# A nanobody against an SH3 domain-containing protein from Sarcina

The surface addressed here mixes acidic and basic side chains with aromatic and aliphatic ones across short strands and loops. A binder must cover the nonpolar groups while giving any buried charge a partner in place of water. The target is an SH3 domain-containing protein from an unclassified Sarcina, and the sequence may represent one domain of it.

Target: MSEFENNENIINDEELDEVAGGRGSSHHWKTVTCHVQRGYLALRSAPAYKRENELDQIYNGHQFKIRPDKRSGAYVWSKYHGIEGWTNSNYSR

Starting nanobody (VHH): QVQLVESGGGLVQAEGSLRLSCLVSGDVSDINMIGWYRQAPGKQREFVARIFYDDRTLYADSVRGRFTISKDNSKKTLYLQMGSLQPEDTAVYYCRLASSREYWGQGTQVTVSS

Folding the sequences together gives this model.
């Protein structure tokens, strides 16, 4: 199944991956790996399975980042190649 | 076999302009999810701009208002018009296509002198 995202996302959250010294945040990015049997895992602009909301395609074995604490149903907030959006968490670990 | 070849890089003075091109060749019907990335010496590759099948655009905050992405589907060519260039824009610029799999170009060097 495929999923998508677009929001004029900005590369400002690389700083959030750093170990917090002065930033003190409980929200952080976790690295996960895409696991799909075939096709791709879509990065989506909304937490829904719609072809029109696909923003990128994540292929099996590729790594990306998620916010484990930001979810909507099976979808988790994710970042891939500098763009943020939703991915179906059943296809990553 | 799909190939992406960037061109248009070079040496330019600060506040100058350059136009990059990315020619997509091979067995691909369209360039519906294609964009630009860059990598400066000693830094990680970073997103610059993307254009989608419906012509929506997305820009990194650092280039918004100075760079314009566009494409010509009939020529299978992606463009990046870079204006108001600064030394911090110095990098190798890469074209990336996502079409059933991802494809990357070899890159073109942009050097902005002060």
């Amino acid at each position: 199944m495929s999923e998508f995202e677009n929001n004029e996302n900005i590369i400002n959250d690389e700083e959030l991956d750093e170990v917090a010294g002065g930033r003190g945040s409980s929200h952080h990015w976790k690295t996960v790996t895409c696991h799909v049997q075939r096709g791709y895992l879509a990065l989506r602009s909304a937490p829904a399975y719609k072809r029109e909301n696909e923003l990128d395609q994540i292929y099996n074995g590729h790594q990306f980042k998620i916010r484990p604490d930001k979810r909507s149903g099976a979808y988790v907030w994710s970042k891939y190649h500098g763009i943020e959006g939703w991915t179906n968490s059943n296809y990553s670990r | 076999q799909v190939q992406l070849v960037e061109s248009g890089g070079g040496l330019v003075q600060a506040e100058g302009s350059l136009r990059l091109s990315c020619l997509v060749s091979g067995d691909v019907s369209d360039i519906n999810m294609i964009g630009w990335y860059r990598q400066a010496p000693g830094k990680q590759r970073e997103f610059v701009a993307r254009i989608f099948y419906d012509d929506r655009t997305l820009y990194a905050d650092s280039v918004r208002g100075r760079f314009t992405i566009s494409k010509d589907n009939s020529k299978k060519t992606l463009y990046l018009q870079m204006g108001s260039l600064q030394p911090e824009d110095t990098a190798v610029y890469y074209c990336r296509l996502a079409s059933s799999r991802e494809y990357w170009g070899q890159g073109t060097q942009v050097t902005v002198s002060s």

All structures and outcomes are computed, with each effect judged by comparing the scores of modelled interfaces, so none is a measurement. Numbering is sequential along each chain and follows no antibody scheme. Substitutions are always in the binder, and each design is compared with its parent, the best design so far.

Initially, binder R50 (CDR2) and R96 (CDR3) form salt bridges with target D56, against which M33 (CDR1) also packs. Binder F52 lies on target L55, and E102 on target Y59. From the framework, Y37 and W104 meet target H81, and F47 meets target I83.

## The loops around target D56 and Y59

S100A, in CDR3, leaves predicted binding unchanged. The pose shifts, but alanine grazes target Y59 just as serine does, so the hydroxyl appears dispensable.

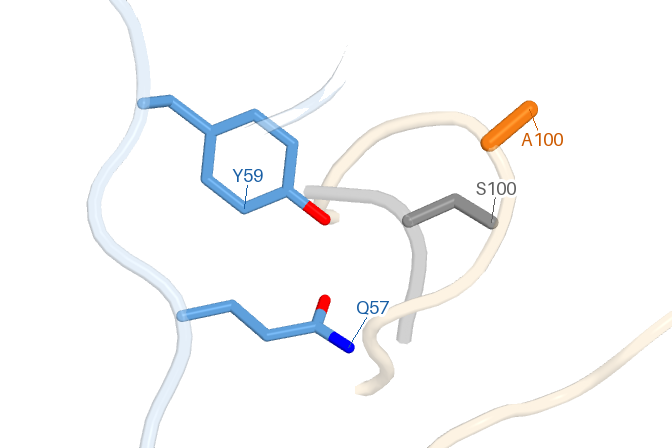
S100A near target Q57 and Y59, with the old side chain in gray, the new one in orange and target residues in blue. Dashes in these pictures mark polar contacts in a single prediction; the description keeps to bonds found in a majority of the models.

R56I with L58T, both in CDR2, scores far below the parent. The original residues only brush target E52 and I83, respectively, and the variant cannot be placed reliably. Such light contacts do not explain so large a drop.

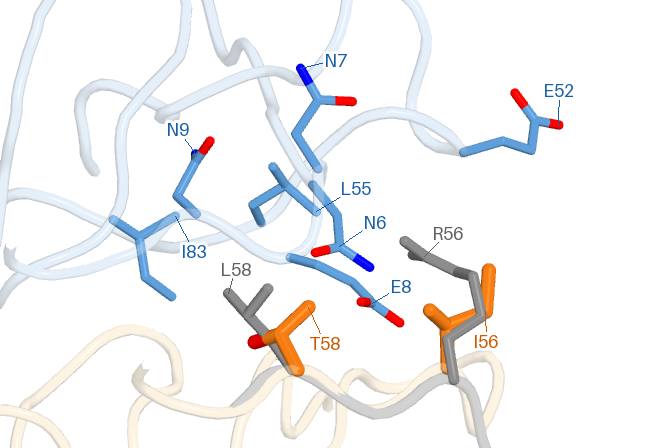
R56I and L58T laid onto the parent's pose, with target residues including E52, L55 and I83.

R96L is predicted to bind more weakly. Leucine cannot reproduce this CDR3 arginine's salt bridge to target D56, and the model finds no dependable pose. The aspartate probably needs a positive partner here.

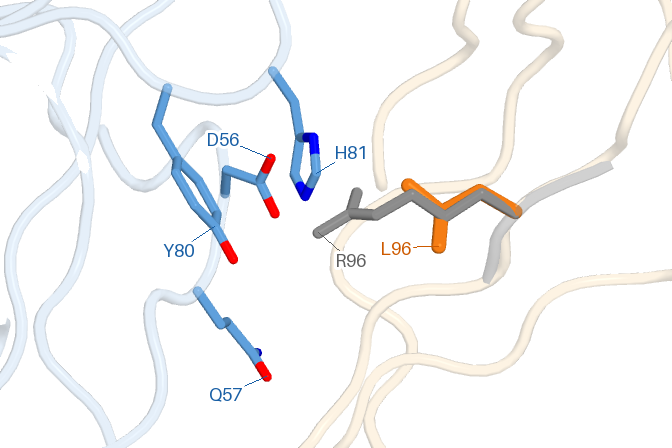
R96L laid onto the parent's pose, near target D56, Q57, Y80 and H81.

Together, M33Y, L58Y and R101L are predicted to impair binding severely, leaving the placement uncertain. In the parent, M33 packs against target D56, while L58 and R101 only skim target I83 and Y59. A tyrosine at 33 may crowd the aspartate, but the three effects cannot be separated.

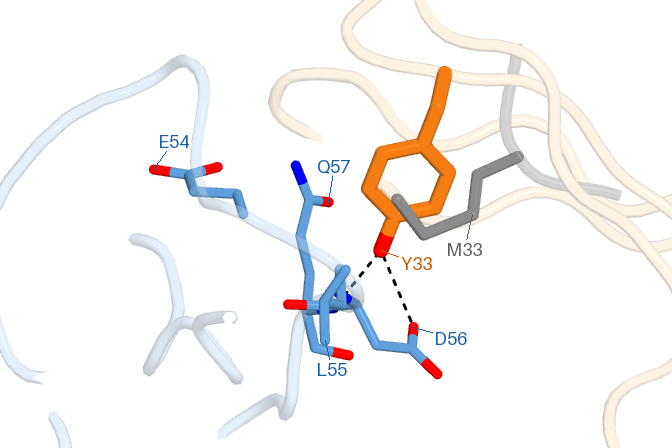
M33Y beside target E54, L55, D56 and Q57.

R101P scores level with the parent. CDR3 gives up a marginal contact with target Y59, but in the shifted pose binder S100 packs on that ring and binder R56 hydrogen-bonds to the backbone of target E54. R101 seems to contribute little, and the starting sequence remains the parent.

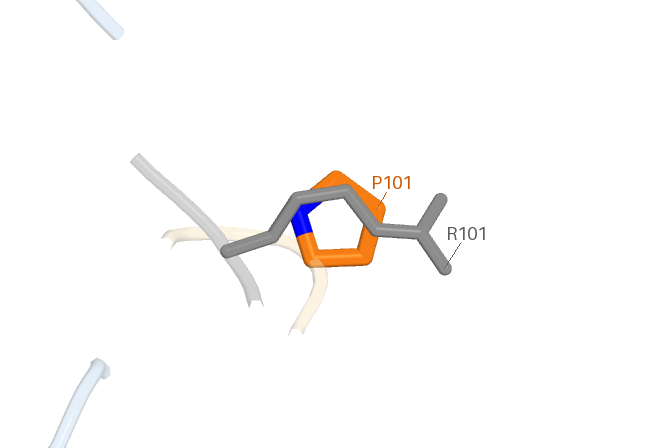
R101P, with the old binder laid onto the new pose and no target residue close enough to draw.

## CDR1 and CDR2 along the target strands

With L58W, predicted binding is essentially unchanged. Tryptophan packs against target L55 and I83, where leucine only grazes I83, and the shifted pose adds contacts with target E54, Q57 and G82. The extra packing brings no net gain, and the substitution is not kept.

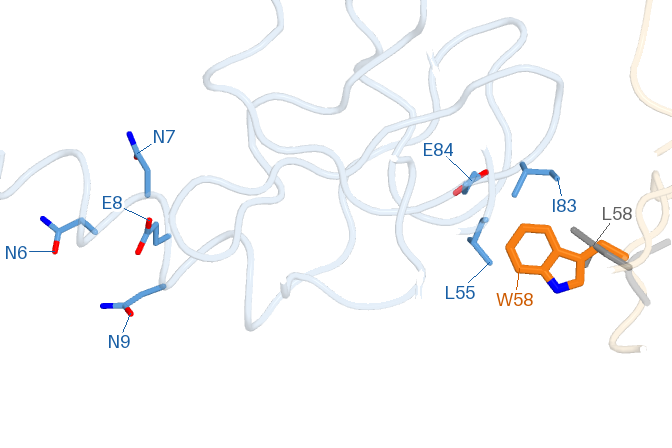
L58W with target residues including L55, I83 and E84.

M33Q is predicted to bind more tightly and becomes the parent. Methionine merely rests against target D56, whereas glutamine hydrogen-bonds to both D56 and Q57. An amide of similar length plausibly suits this polar stretch better than a thioether. As the pose adjusts, binder N32 packs on target Y40, and the backbone of binder S99 hydrogen-bonds to target Y59.

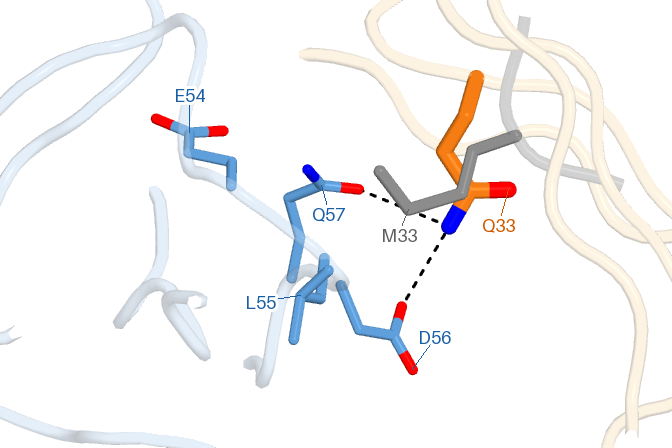
M33Q beside target E54, L55, D56 and Q57.

## The flanks at target Y59 and L55

The CDR3 combination A98F, R101F and E102L is far inferior by the score and yields no trustworthy pose. In the parent, A98 and E102 pack on target Y59, R101 brushes it, and E102 also hydrogen-bonds to target H62. Leucine cannot make that bond and phenylalanine may not fit at 98; either could contribute.

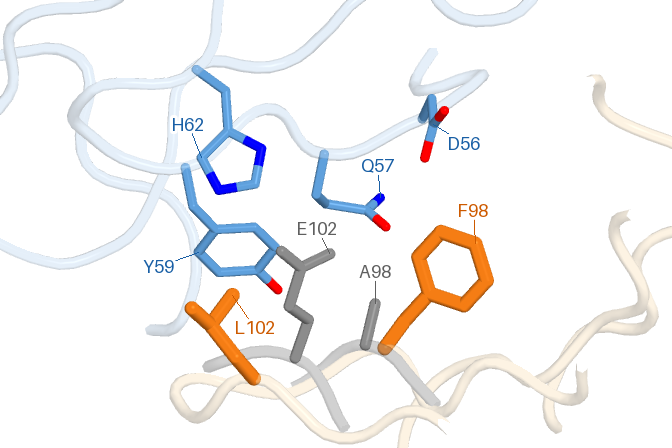
A98F and E102L laid onto the parent's pose, near target D56, Q57, Y59 and H62.

Y53W with L58M makes no appreciable difference to predicted binding. Tryptophan lies against target R51 as tyrosine does, and methionine turns light contact with target L55 and I83 into fuller packing. Both are tolerated, but the pair is not adopted.

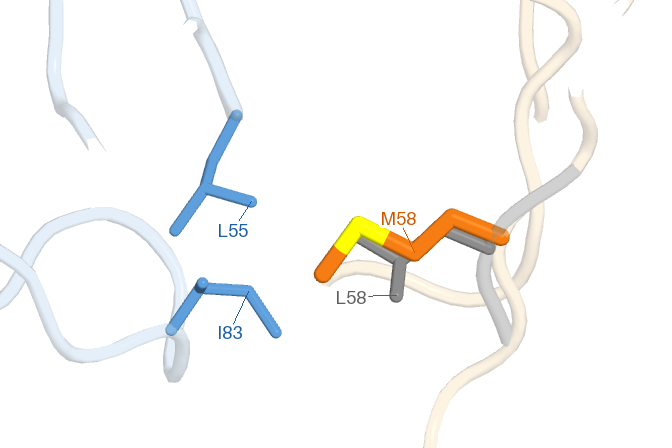
L58M beside target L55 and I83.

Predicted binding is improved by L58M with S100E, and both are carried forward. Methionine again packs on target L55 and I83. Glutamate, like serine, only skims target G39 and Y59, now reaching F4 as well. The preceding design hints that S100E is what matters, although it is not tested alone and these faint contacts offer little explanation.

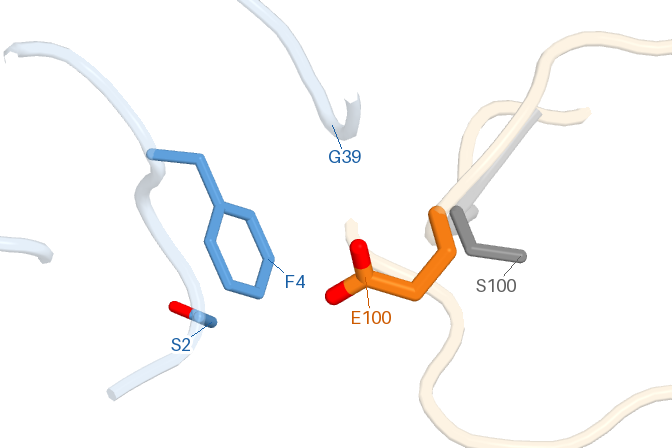
S100E near target S2, F4 and G39.

D54N, in CDR2, scores about the same as the parent and is set aside. Neither residue holds a lasting contact with the target, consistent with the charge mattering little in this pose.

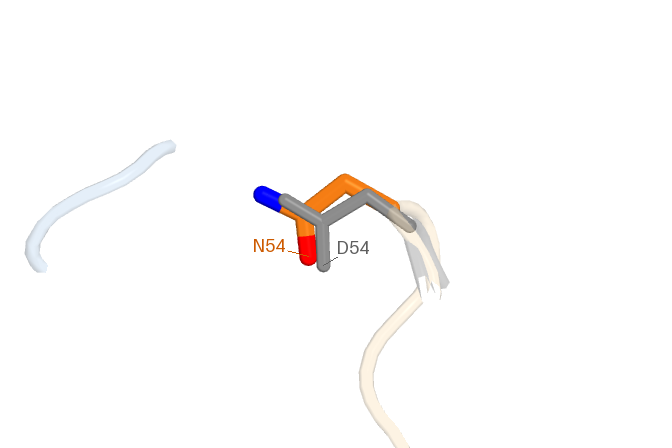
D54N, with no target residue close enough to draw.

A98I sharply reduces predicted binding. Alanine packs against target Y59, while the isoleucine variant has no reliable placement. This single change suggests that the space is too tight for a bulky side chain, which would also fit the earlier design containing A98F.

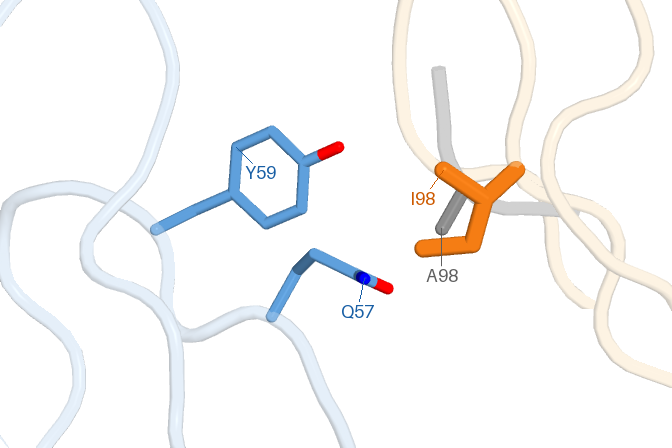
A98I beside target Q57 and Y59.

F52I with E102K is predicted to bind much more weakly, and its pose is uncertain. The pair removes the aromatic ring lying on target L55 and reverses the charge of the residue that contacts target Y59 and H62. Both flanks are disturbed, so neither substitution can be singled out.

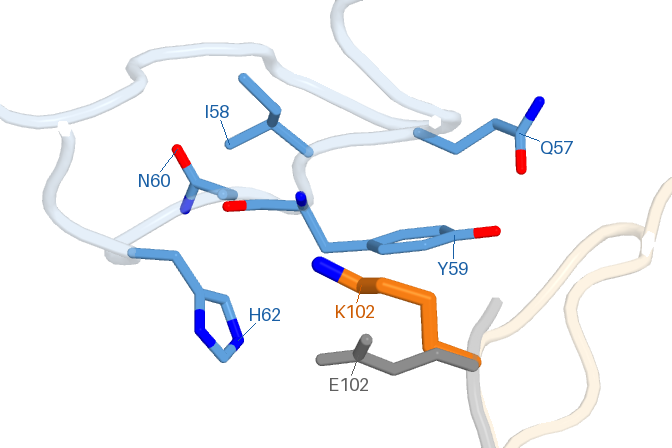
E102K laid onto the parent's pose, near target Q57, I58, Y59, N60 and H62.

## CDR2 against target R51 to D56

R50G, Y53W and D54N together score far above the parent, and all three are carried forward. Glycine gives up the arginine's salt bridge and packing with target D56 and its hydrogen bond to the target L55 backbone. W53 covers target E52 as well as R51, and N54 brushes E52. Elsewhere, binder F52 gains packing on target E54, binder R56 hydrogen-bonds to that residue's backbone, and binder R96 hydrogen-bonds to target Q57.

Y53W and D54N each appear earlier in designs with no effect, which points to R50G or to cooperation among the three. Removing one of two arginines around target D56 may relieve crowding and let its neighbors settle, but no variant isolates this.

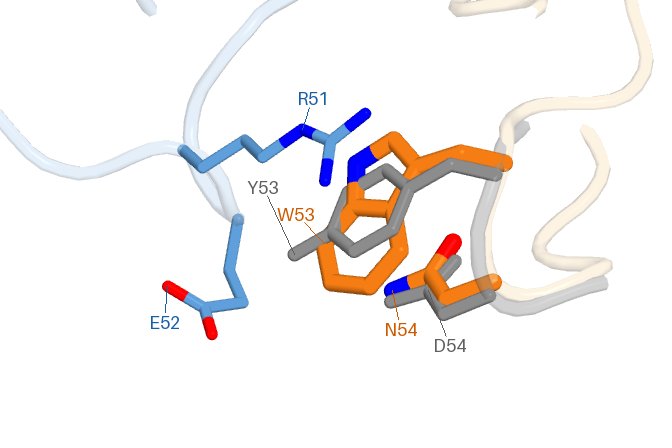
Y53W and D54N beside target R51 and E52.

F52M with E100T is inferior by the score. Methionine only grazes target E54 and L55, where the flat ring packs well. In this parent, E100 forms a salt bridge with target R38 and a hydrogen bond to the target G39 backbone, and threonine keeps neither. Binder Q33 also trades its bond to target Q57 for one to the L55 backbone. Any of these changes could contribute.

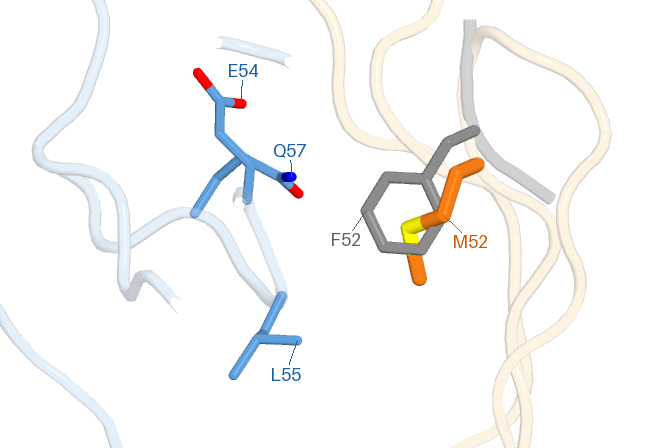
F52M beside target E54, L55 and Q57.

W53D is predicted to impair binding. Aspartate forms a salt bridge with target R51 but loses the indole's packing across R51 and E52. Broad coverage appears to be worth more than this ion pair, perhaps partly because the new charge lies near acidic E52.

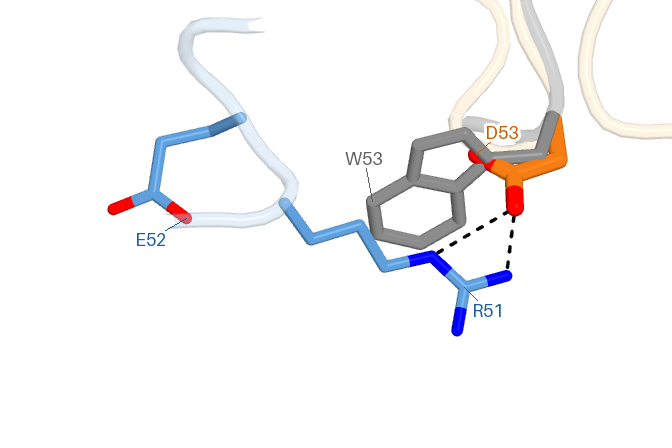
W53D beside target R51 and E52.

## What the target wants from a binder

The best design carries M33Q, R50G, Y53W, D54N, L58M and S100E. It scores far above the start, and its interface is modelled with confidence.

Final sequence: QVQLVESGGGLVQAEGSLRLSCLVSGDVSDINQIGWYRQAPGKQREFVAGIFWNDRTMYADSVRGRFTISKDNSKKTLYLQMGSLQPEDTAVYYCRLASEREYWGQGTQVTVSS

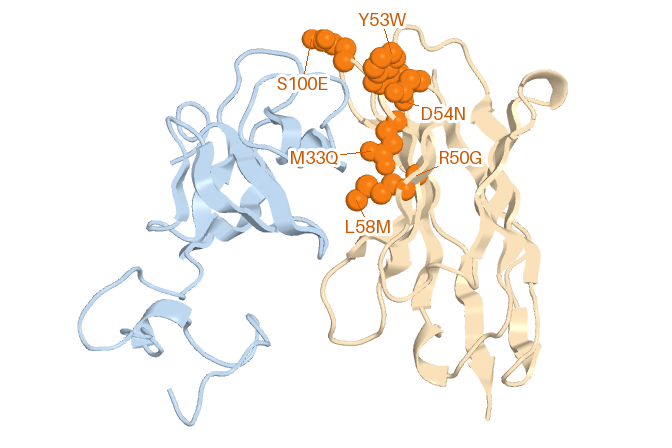
The final complex, with the target in pale blue, the binder in pale orange and side chains that differ from the start as orange spheres.

The predictions favor a polar center facing target D56 and Q57, with arginine at binder 96, an amide at 33 and, alongside W53 and N54, glycine at 50. On one flank, they favor aromatic residues at binder 52 and 53 over target R51, E52, E54 and L55, while M58 covers target L55 and I83. On the other, they favor a small residue at binder 98 against target Y59, with glutamates at 100 and 102 reaching target R38 and H62, though the glutamates are only tested in combination. Binder N32 bonds to target Y40 and R51, and the untested framework residues Y37, F47 and W104 hold target H81, with Y37 also bonding to D56 and F47 covering I83.

The predictions argue against bulk at binder 98, loss of the charge at 96 and exchanging the ring at 53 for aspartate. Changes to R56, F52 or E102 also call for caution, since each occurs only in combinations that score below their parent.